The binder covers a patch of strands and loops on the KH-like domain of the GTPase Der from Pelodictyon phaeoclathratiforme.

Target sequence: RKISTSVLNKFLEEALSHTHPSTKSGKELKIKYMTQINAAWPVFAFFCNDPLLVQANFRKFLENKLREHFSLEGVPISMRFMQK

Starting minibinder, 94 residues: SEDEEIAEELYELIESGEISREDVKKIIRIARRLARRAMNKKNVSPEEKRRILKILRDIIEELEKALAVAATKENKELIKVVIKELKMILKKIQ

Modelled complex:
């Protein structure tokens, strides 16, 4: 199953509307957009200002939201954060 | 950027869902090269060592996902071999 980039980015906007991720430096993490990579299981790429700002608690928050929204509970998924 | 290209190449191999014997050899060869760099205190910064450790841990995590979806016993056994070798390599660096 491949989820369109349009659907994914609507989800992303909604997921981030109520949450601002904390960072160690205090610098704001900006996730610009996401897409799904063609692979043997769901692999999602997130394009952001600085992947090093992504903390474990924020990564887990996104993972939980993604699994809930797209019914991926119990499914192996991968999330990659890439600099744009 | 060289490390990012190396990691991307490994991700593509693993995420294809089919890991061949040649892929196993390539992944292990690359992991051993990274480990040799991380253990060379003369030429490696603490930041570079941390980056290499993160790459290796992330690749192991990705291999575990490949294992969870592997369809054949042969593919599962090949993935287990790579995971075991990478864990041993990671332990040597730490």
């Amino acid at each position: 199953r491949k989820i369109s980039t349009s659907v994914l980015n609507k989800f992303l906007e909604e997921a981030l509307s109520h949450t601002h991720p904390s960072t160690k430096s205090g610098k704001e993490l900006k996730i610009k957009y996401m897409t799904q990579i063609n692979a043997a299981w769901p692999v999602f790429a997130f394009f952001c200002n600085d992947p090093l700002l992504v903390q474990a608690n924020f990564r887990k928050f996104l993972e939980n939201k993604l699994r809930e929204h797209f019914s991926l509970e119990g499914v192996p998924i991968s999330m990659r954060f890439m600099q744009k | 950027s060289e490390d990012e290209e190396i990691a991307e190449e490994l991700y593509e191999l693993i995420e294809s869902g089919e890991i061949s014997r040649e892929d196993v050899k390539k992944i292990i060869r690359i992991a051993r090269r990274l480990a040799r760099r991380a253990m060379n205190k003369k030429n490696v910064s603490p930041e570079e060592k941390r980056r290499i450790l993160k790459i290796l841990r992330d690749i192991i995590e990705e291999l575990e996902k490949a294992l969870a979806v592997a369809a054949t016993k042969e593919n599962k056994e090949l993935i287990k071999v790579v995971i075991k070798e990478l864990k041993m390599i990671l332990k040597k660096i730490q």

Binder helix 1 lies against target Ala40, Trp41, Val43 and Arg80, while helix 3 meets target Trp41, Pro76, Ile77 and Ser78. All structures and binding outcomes here are computed predictions, not measurements. Every swap is in the binder, and each variant is compared with the baseline, the best design so far.

## Variant 1

Q: Does swapping Tyr11 to Phe and Glu15 to Tyr enhance affinity?

A: Yes, predicted affinity is enhanced, and both swaps are kept. Position 11 still rests against target Arg80. Position 15 keeps its backbone hydrogen bond with target Ala40, trades a salt bridge to Arg80 for packing and a hydrogen bond, and adds Ala39 to its contacts with Trp41 and Val43. A ring plausibly suits this largely nonpolar patch, though either swap could be responsible.

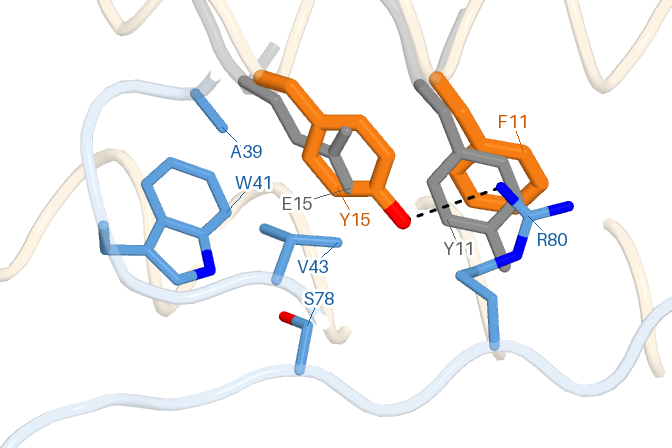
Tyr11 to Phe and Glu15 to Tyr near target Trp41 and Arg80, with old side chains gray, new ones orange and target residues blue. The close-ups each come from a single predicted structure, whose polar contacts are dashed; the description keeps to bonds found in a majority of the models.

## Variant 2

Q: Do Ile14 to Val, Ser16 to Leu and Ala66 to Thr impair binding?

A: Yes, predicted binding is severely impaired, and the baseline stays. Binder Ala66 sits against target Trp41, while the other two only graze the target. Threonine may crowd that tryptophan, but the new pose is too uncertain to tell.

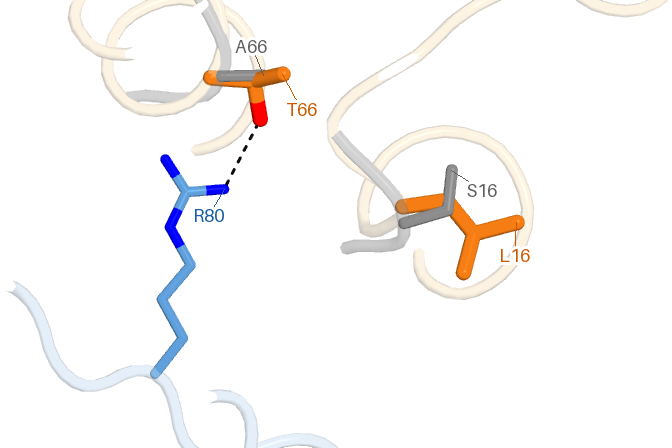
Ala66 to Thr and Ser16 to Leu with target Arg80, the old binder overlaid on the new pose.

## Variant 3

Q: Do Phe11 to Asp and Tyr15 to Val strengthen or weaken the complex?

A: They greatly weaken the modelled complex and are dropped. No reliable placement emerges, perhaps because both rings covering target Arg80 are gone.

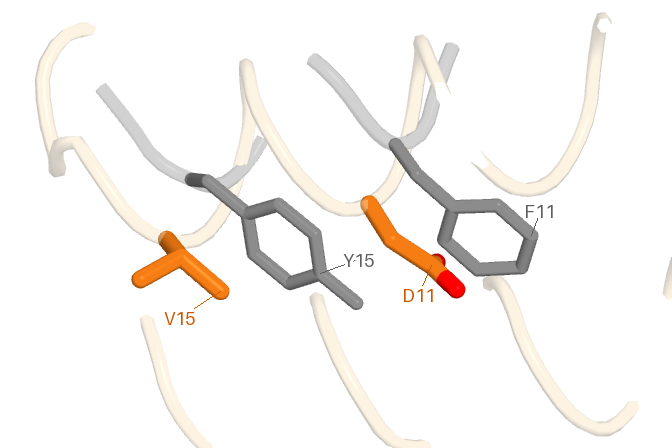
Phe11 to Asp and Tyr15 to Val, with the binders overlaid.

## Variant 4

Q: How do Phe11 to Arg, Tyr15 to Glu and Ile93 to Val look for binding?

A: Very poor; predicted binding deteriorates sharply, and none is kept. The pose is uncertain, but both rings are again removed, and the new arginine may repel target Arg80. Binder Ile93 has no stable target contact to lose.

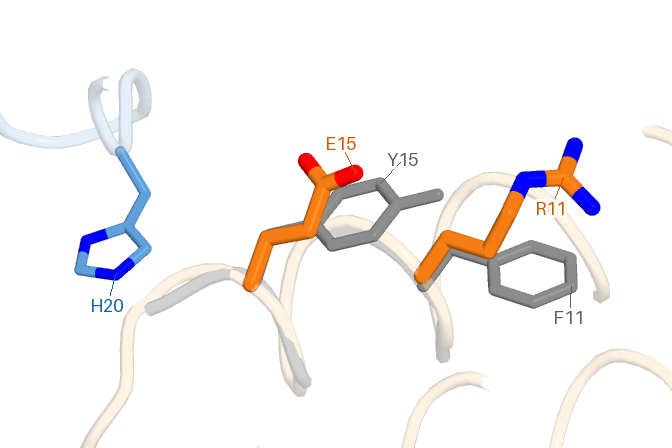
Phe11 to Arg and Tyr15 to Glu in overlay, with target His20.

## Variant 5

Q: Briefly: Lys65 to Arg, Ala71 to Ser, and binding?

A: Predicted binding improves, making this the baseline. Arg65 retains contact with target Trp41 and a hydrogen bond to the Ile77 backbone but loses Pro76 and Ser78. Position 71 stays off the interface. Elsewhere, binder Arg51 gains a salt bridge with target Asp50, and binder Lys54 meets target Pro51, which may explain the gain.

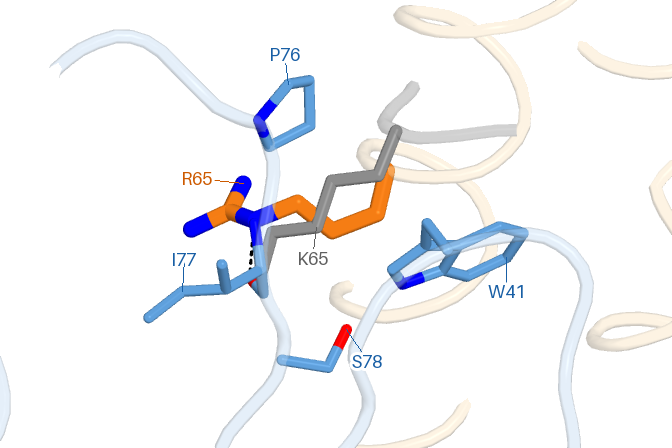
Lys65 to Arg beside target Trp41, Pro76, Ile77 and Ser78.

## Variant 6

Q: Does swapping Phe11 to Tyr and Ile14 to Gln enhance affinity?

A: No, predicted affinity is greatly diminished, so the baseline stands. Both swaps add polarity, near target Arg80 and Trp41 respectively, but without a dependable pose the cause is unclear.

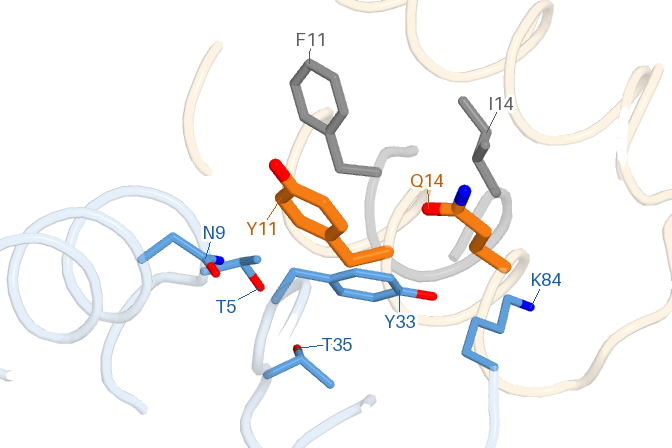
Phe11 to Tyr and Ile14 to Gln in overlay, with target residues including Tyr33 and Thr35.

## Variant 7

Q: Do Phe11 to Tyr, Gly17 to Tyr and Arg51 to Leu impair binding?

A: Yes, predicted binding suffers badly, and all are discarded. Leucine cannot keep the salt bridge to target Asp50, and replacing glycine may strain the binder's loop. Both explanations are tentative, since the binder cannot be placed reliably.

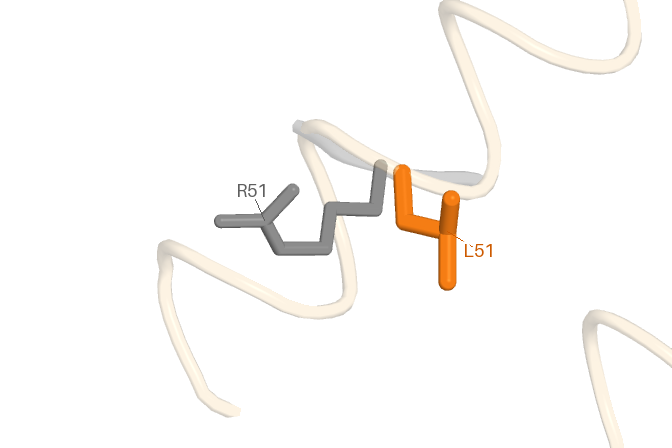
Arg51 to Leu, with the binders overlaid.

## Variant 8

Q: Do Glu47 to Arg, Arg51 to Tyr and Lys54 to Met strengthen or weaken the complex?

A: They strengthen the modelled complex and are carried forward. Where Glu47 puts a like charge beside target Asp50, Arg47 forms a salt bridge, also touching target Leu52 and hydrogen bonding to Gln83. Position 51 gives up its own bridge, and Tyr51 and Met54 lie against target Pro51 and Leu52. Charge matching and nonpolar cover may both contribute.

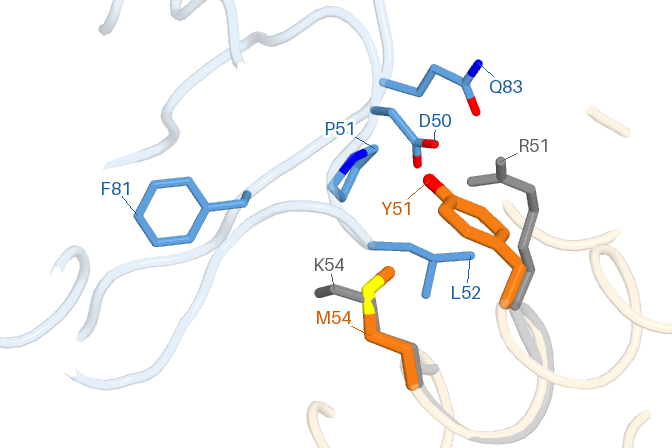
Arg51 to Tyr and Lys54 to Met near target Asp50, Pro51 and Leu52.

## Variant 9

Q: How do Ser45 to Thr and Glu62 to Asp look for binding?

A: Unremarkable, with predicted binding about the same, so the baseline stays. Position 45 remains off the interface, and the shorter acid still hydrogen bonds to target Ser78. Binder Asp58 gains a salt bridge with target Arg59, while binder Tyr51 leaves target Pro51.

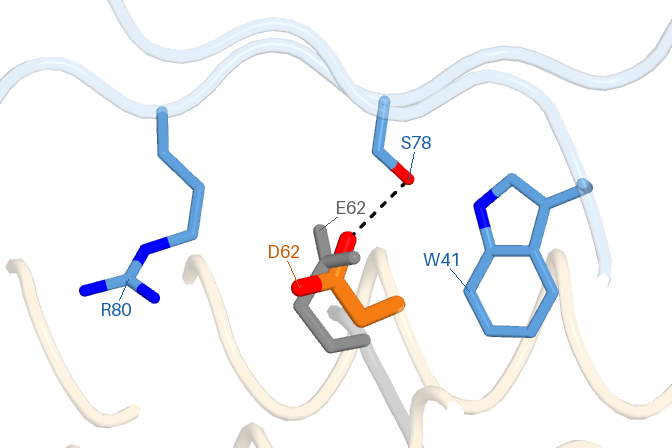
Glu62 to Asp near target Trp41, Ser78 and Arg80.

## Variant 10

Q: Briefly: Glu8 to Val, Val69 to Phe, and binding?

A: Predicted binding is impaired, and neither is kept. Position 8 loses its salt bridge with target Arg80 and its contact with Met82. Phe69 meets target Trp41 and Pro76 as valine does, but may displace binder Arg65 from that proline.

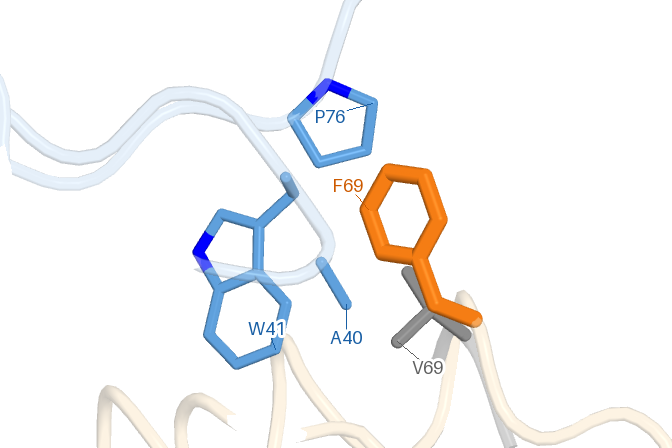
Val69 to Phe beside target Ala40, Trp41 and Pro76.

## Variant 11

Q: Does swapping Phe11 to Glu and Arg65 to Phe enhance affinity?

A: No, predicted affinity falls steeply, and the baseline holds. Glu11 pairs with target Arg80, but binder Glu8 loses its bridge there. Phe65 spreads onto target Ile77 and Ser78, yet its ring cannot supply the hydrogen bond to the Ile77 backbone.

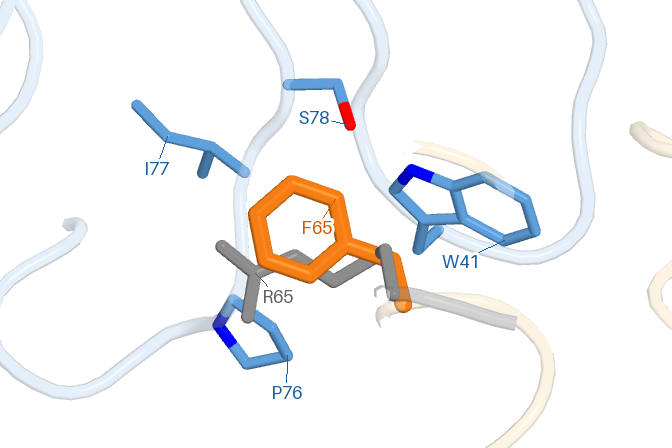
Arg65 to Phe among target Trp41, Pro76, Ile77 and Ser78.

## Variant 12

Q: Do Phe11 to Glu, Tyr15 to Phe and Val69 to Leu impair binding?

A: Yes, computed binding is far weaker, and all are dropped. Glu11 again takes over the bridge to target Arg80, while position 15 loses that arginine and position 69 loses target Pro76. The charge pair apparently cannot replace the lost packing.

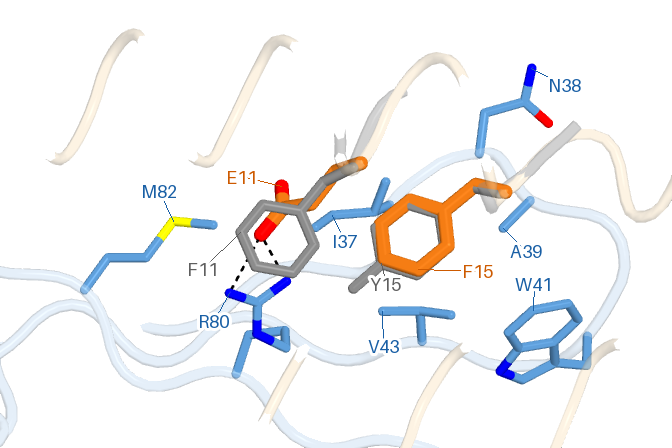
Phe11 to Glu and Tyr15 to Phe near target Ile37, Trp41 and Arg80.

## Variant 13

Q: Do Glu4 to Asn and Phe11 to Gln strengthen or weaken the complex?

A: They weaken the predicted complex drastically and are set aside. Asn4 gains contacts with target Met82 and Gln83, and Gln11 still touches target Arg80, though perhaps less snugly than a ring. Binder Glu8 loses its salt bridge, and binder Arg65 leaves target Trp41.

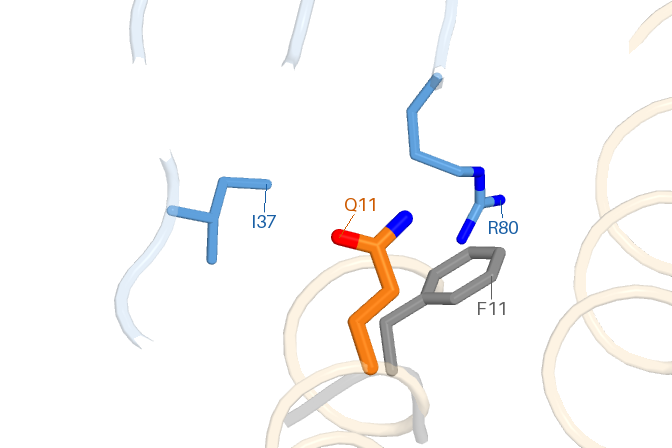
Phe11 to Gln beside target Ile37 and Arg80.

## Variant 14

Q: How do Ser16 to Leu, Arg47 to Lys and Arg65 to Phe look for binding?

A: A little poorer; predicted binding slips slightly, and the baseline stays. Position 16 remains peripheral. Lys47 preserves the bridge to target Asp50, but hydrogen bonds to target Gln83 and Ile77 disappear. This mild result suggests that Phe65 alone does not explain the large drop in variant 11.

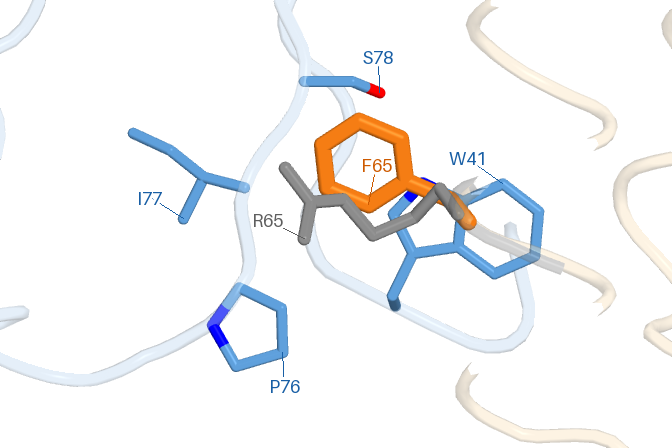
Arg65 to Phe near target Trp41, Pro76, Ile77 and Ser78.

## Variant 15

Q: Briefly: Phe11 to Trp, Tyr15 to Glu, Arg47 to His, and binding?

A: Predicted binding is heavily impaired, and none is kept. Trp11 reaches target Met82 as well as Arg80, but position 15 loses target Ile37, Trp41, Val43 and Arg80. His47 offers target Asp50 a hydrogen bond in place of a salt bridge.

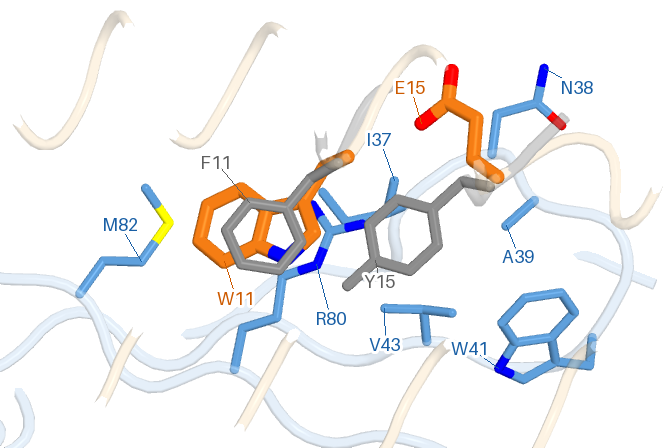
Phe11 to Trp and Tyr15 to Glu near target Trp41, Arg80 and Met82.

## Variant 16

Q: Does swapping Glu62 to Asp, Arg65 to Lys and Ala68 to Met enhance affinity?

A: Yes, predicted affinity is enhanced, and all join the baseline. Met68 reaches target Pro76, which alanine does not, and Asp62 adds target Trp41 while holding Ser78. Lys65 preserves the arginine's contacts, and binder Asp58 pairs with target Arg59. Added nonpolar contact plausibly helps, but no swap is isolated.

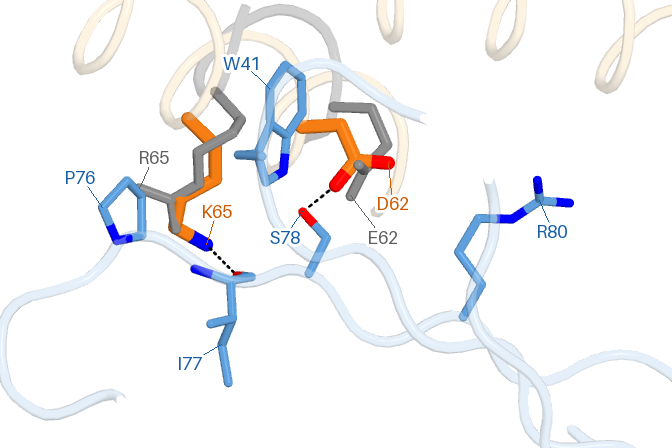
Arg65 to Lys and Glu62 to Asp near target Trp41, Ile77 and Ser78.

## Variant 17

Q: Does Ile59 to Ala impair binding?

A: No, it slightly improves predicted binding and is kept. Neither side chain steadily touches the target, and binder Glu8 loses its bridge to target Arg80, so the contacts do not explain the gain.

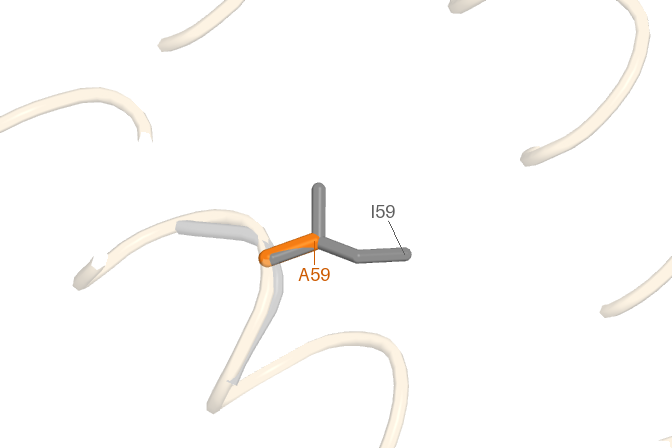
Ile59 to Ala, with no target residue close enough to show.

## What the predictions favor

Variant 17 is the best design overall, with a confidently modelled interface and far better predicted binding than the start.

Final sequence: SEDEEIAEELFELIYSGEISREDVKKIIRIARRLARRAMNKKNVSPREKRYILMILRDAIEDLEKALMVASTKENKELIKVVIKELKMILKKIQ

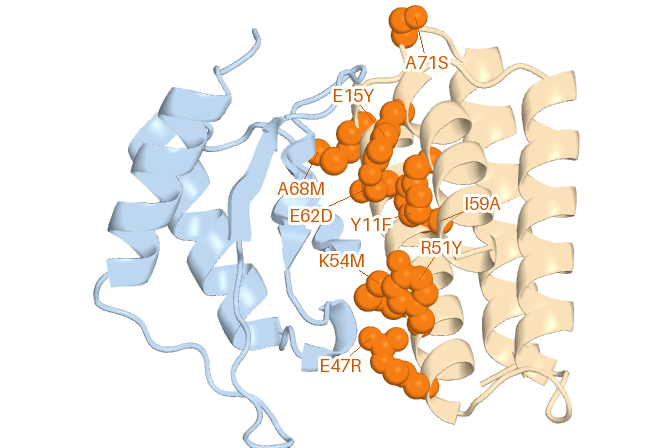
The final complex, with the target pale blue, the binder pale orange and changed side chains as orange spheres.

On binder helix 1, the predictions favor Phe11 against target Arg80 and Tyr15 across target Ile37, Ala39, Trp41, Val43 and Arg80. Every variant replacing either ring fares far worse, although always with more than one swap.

On helix 3, they favor a positive residue at 47 facing target Asp50, with tyrosine at 51 and methionine at 54 over the target's Pro51 and Leu52 patch. Acids at 58 and 62 suit target Arg59 and Ser78, and lysine or arginine at 65 bonds to the target's Ile77 backbone. Nonpolar Ala66, Met68 and Val69 cover target Trp41 and Pro76.

The predictions argue against trading the helix 1 rings for charged or small side chains, even to gain a salt bridge, and more tentatively against extra bulk at binder positions 66 and 69.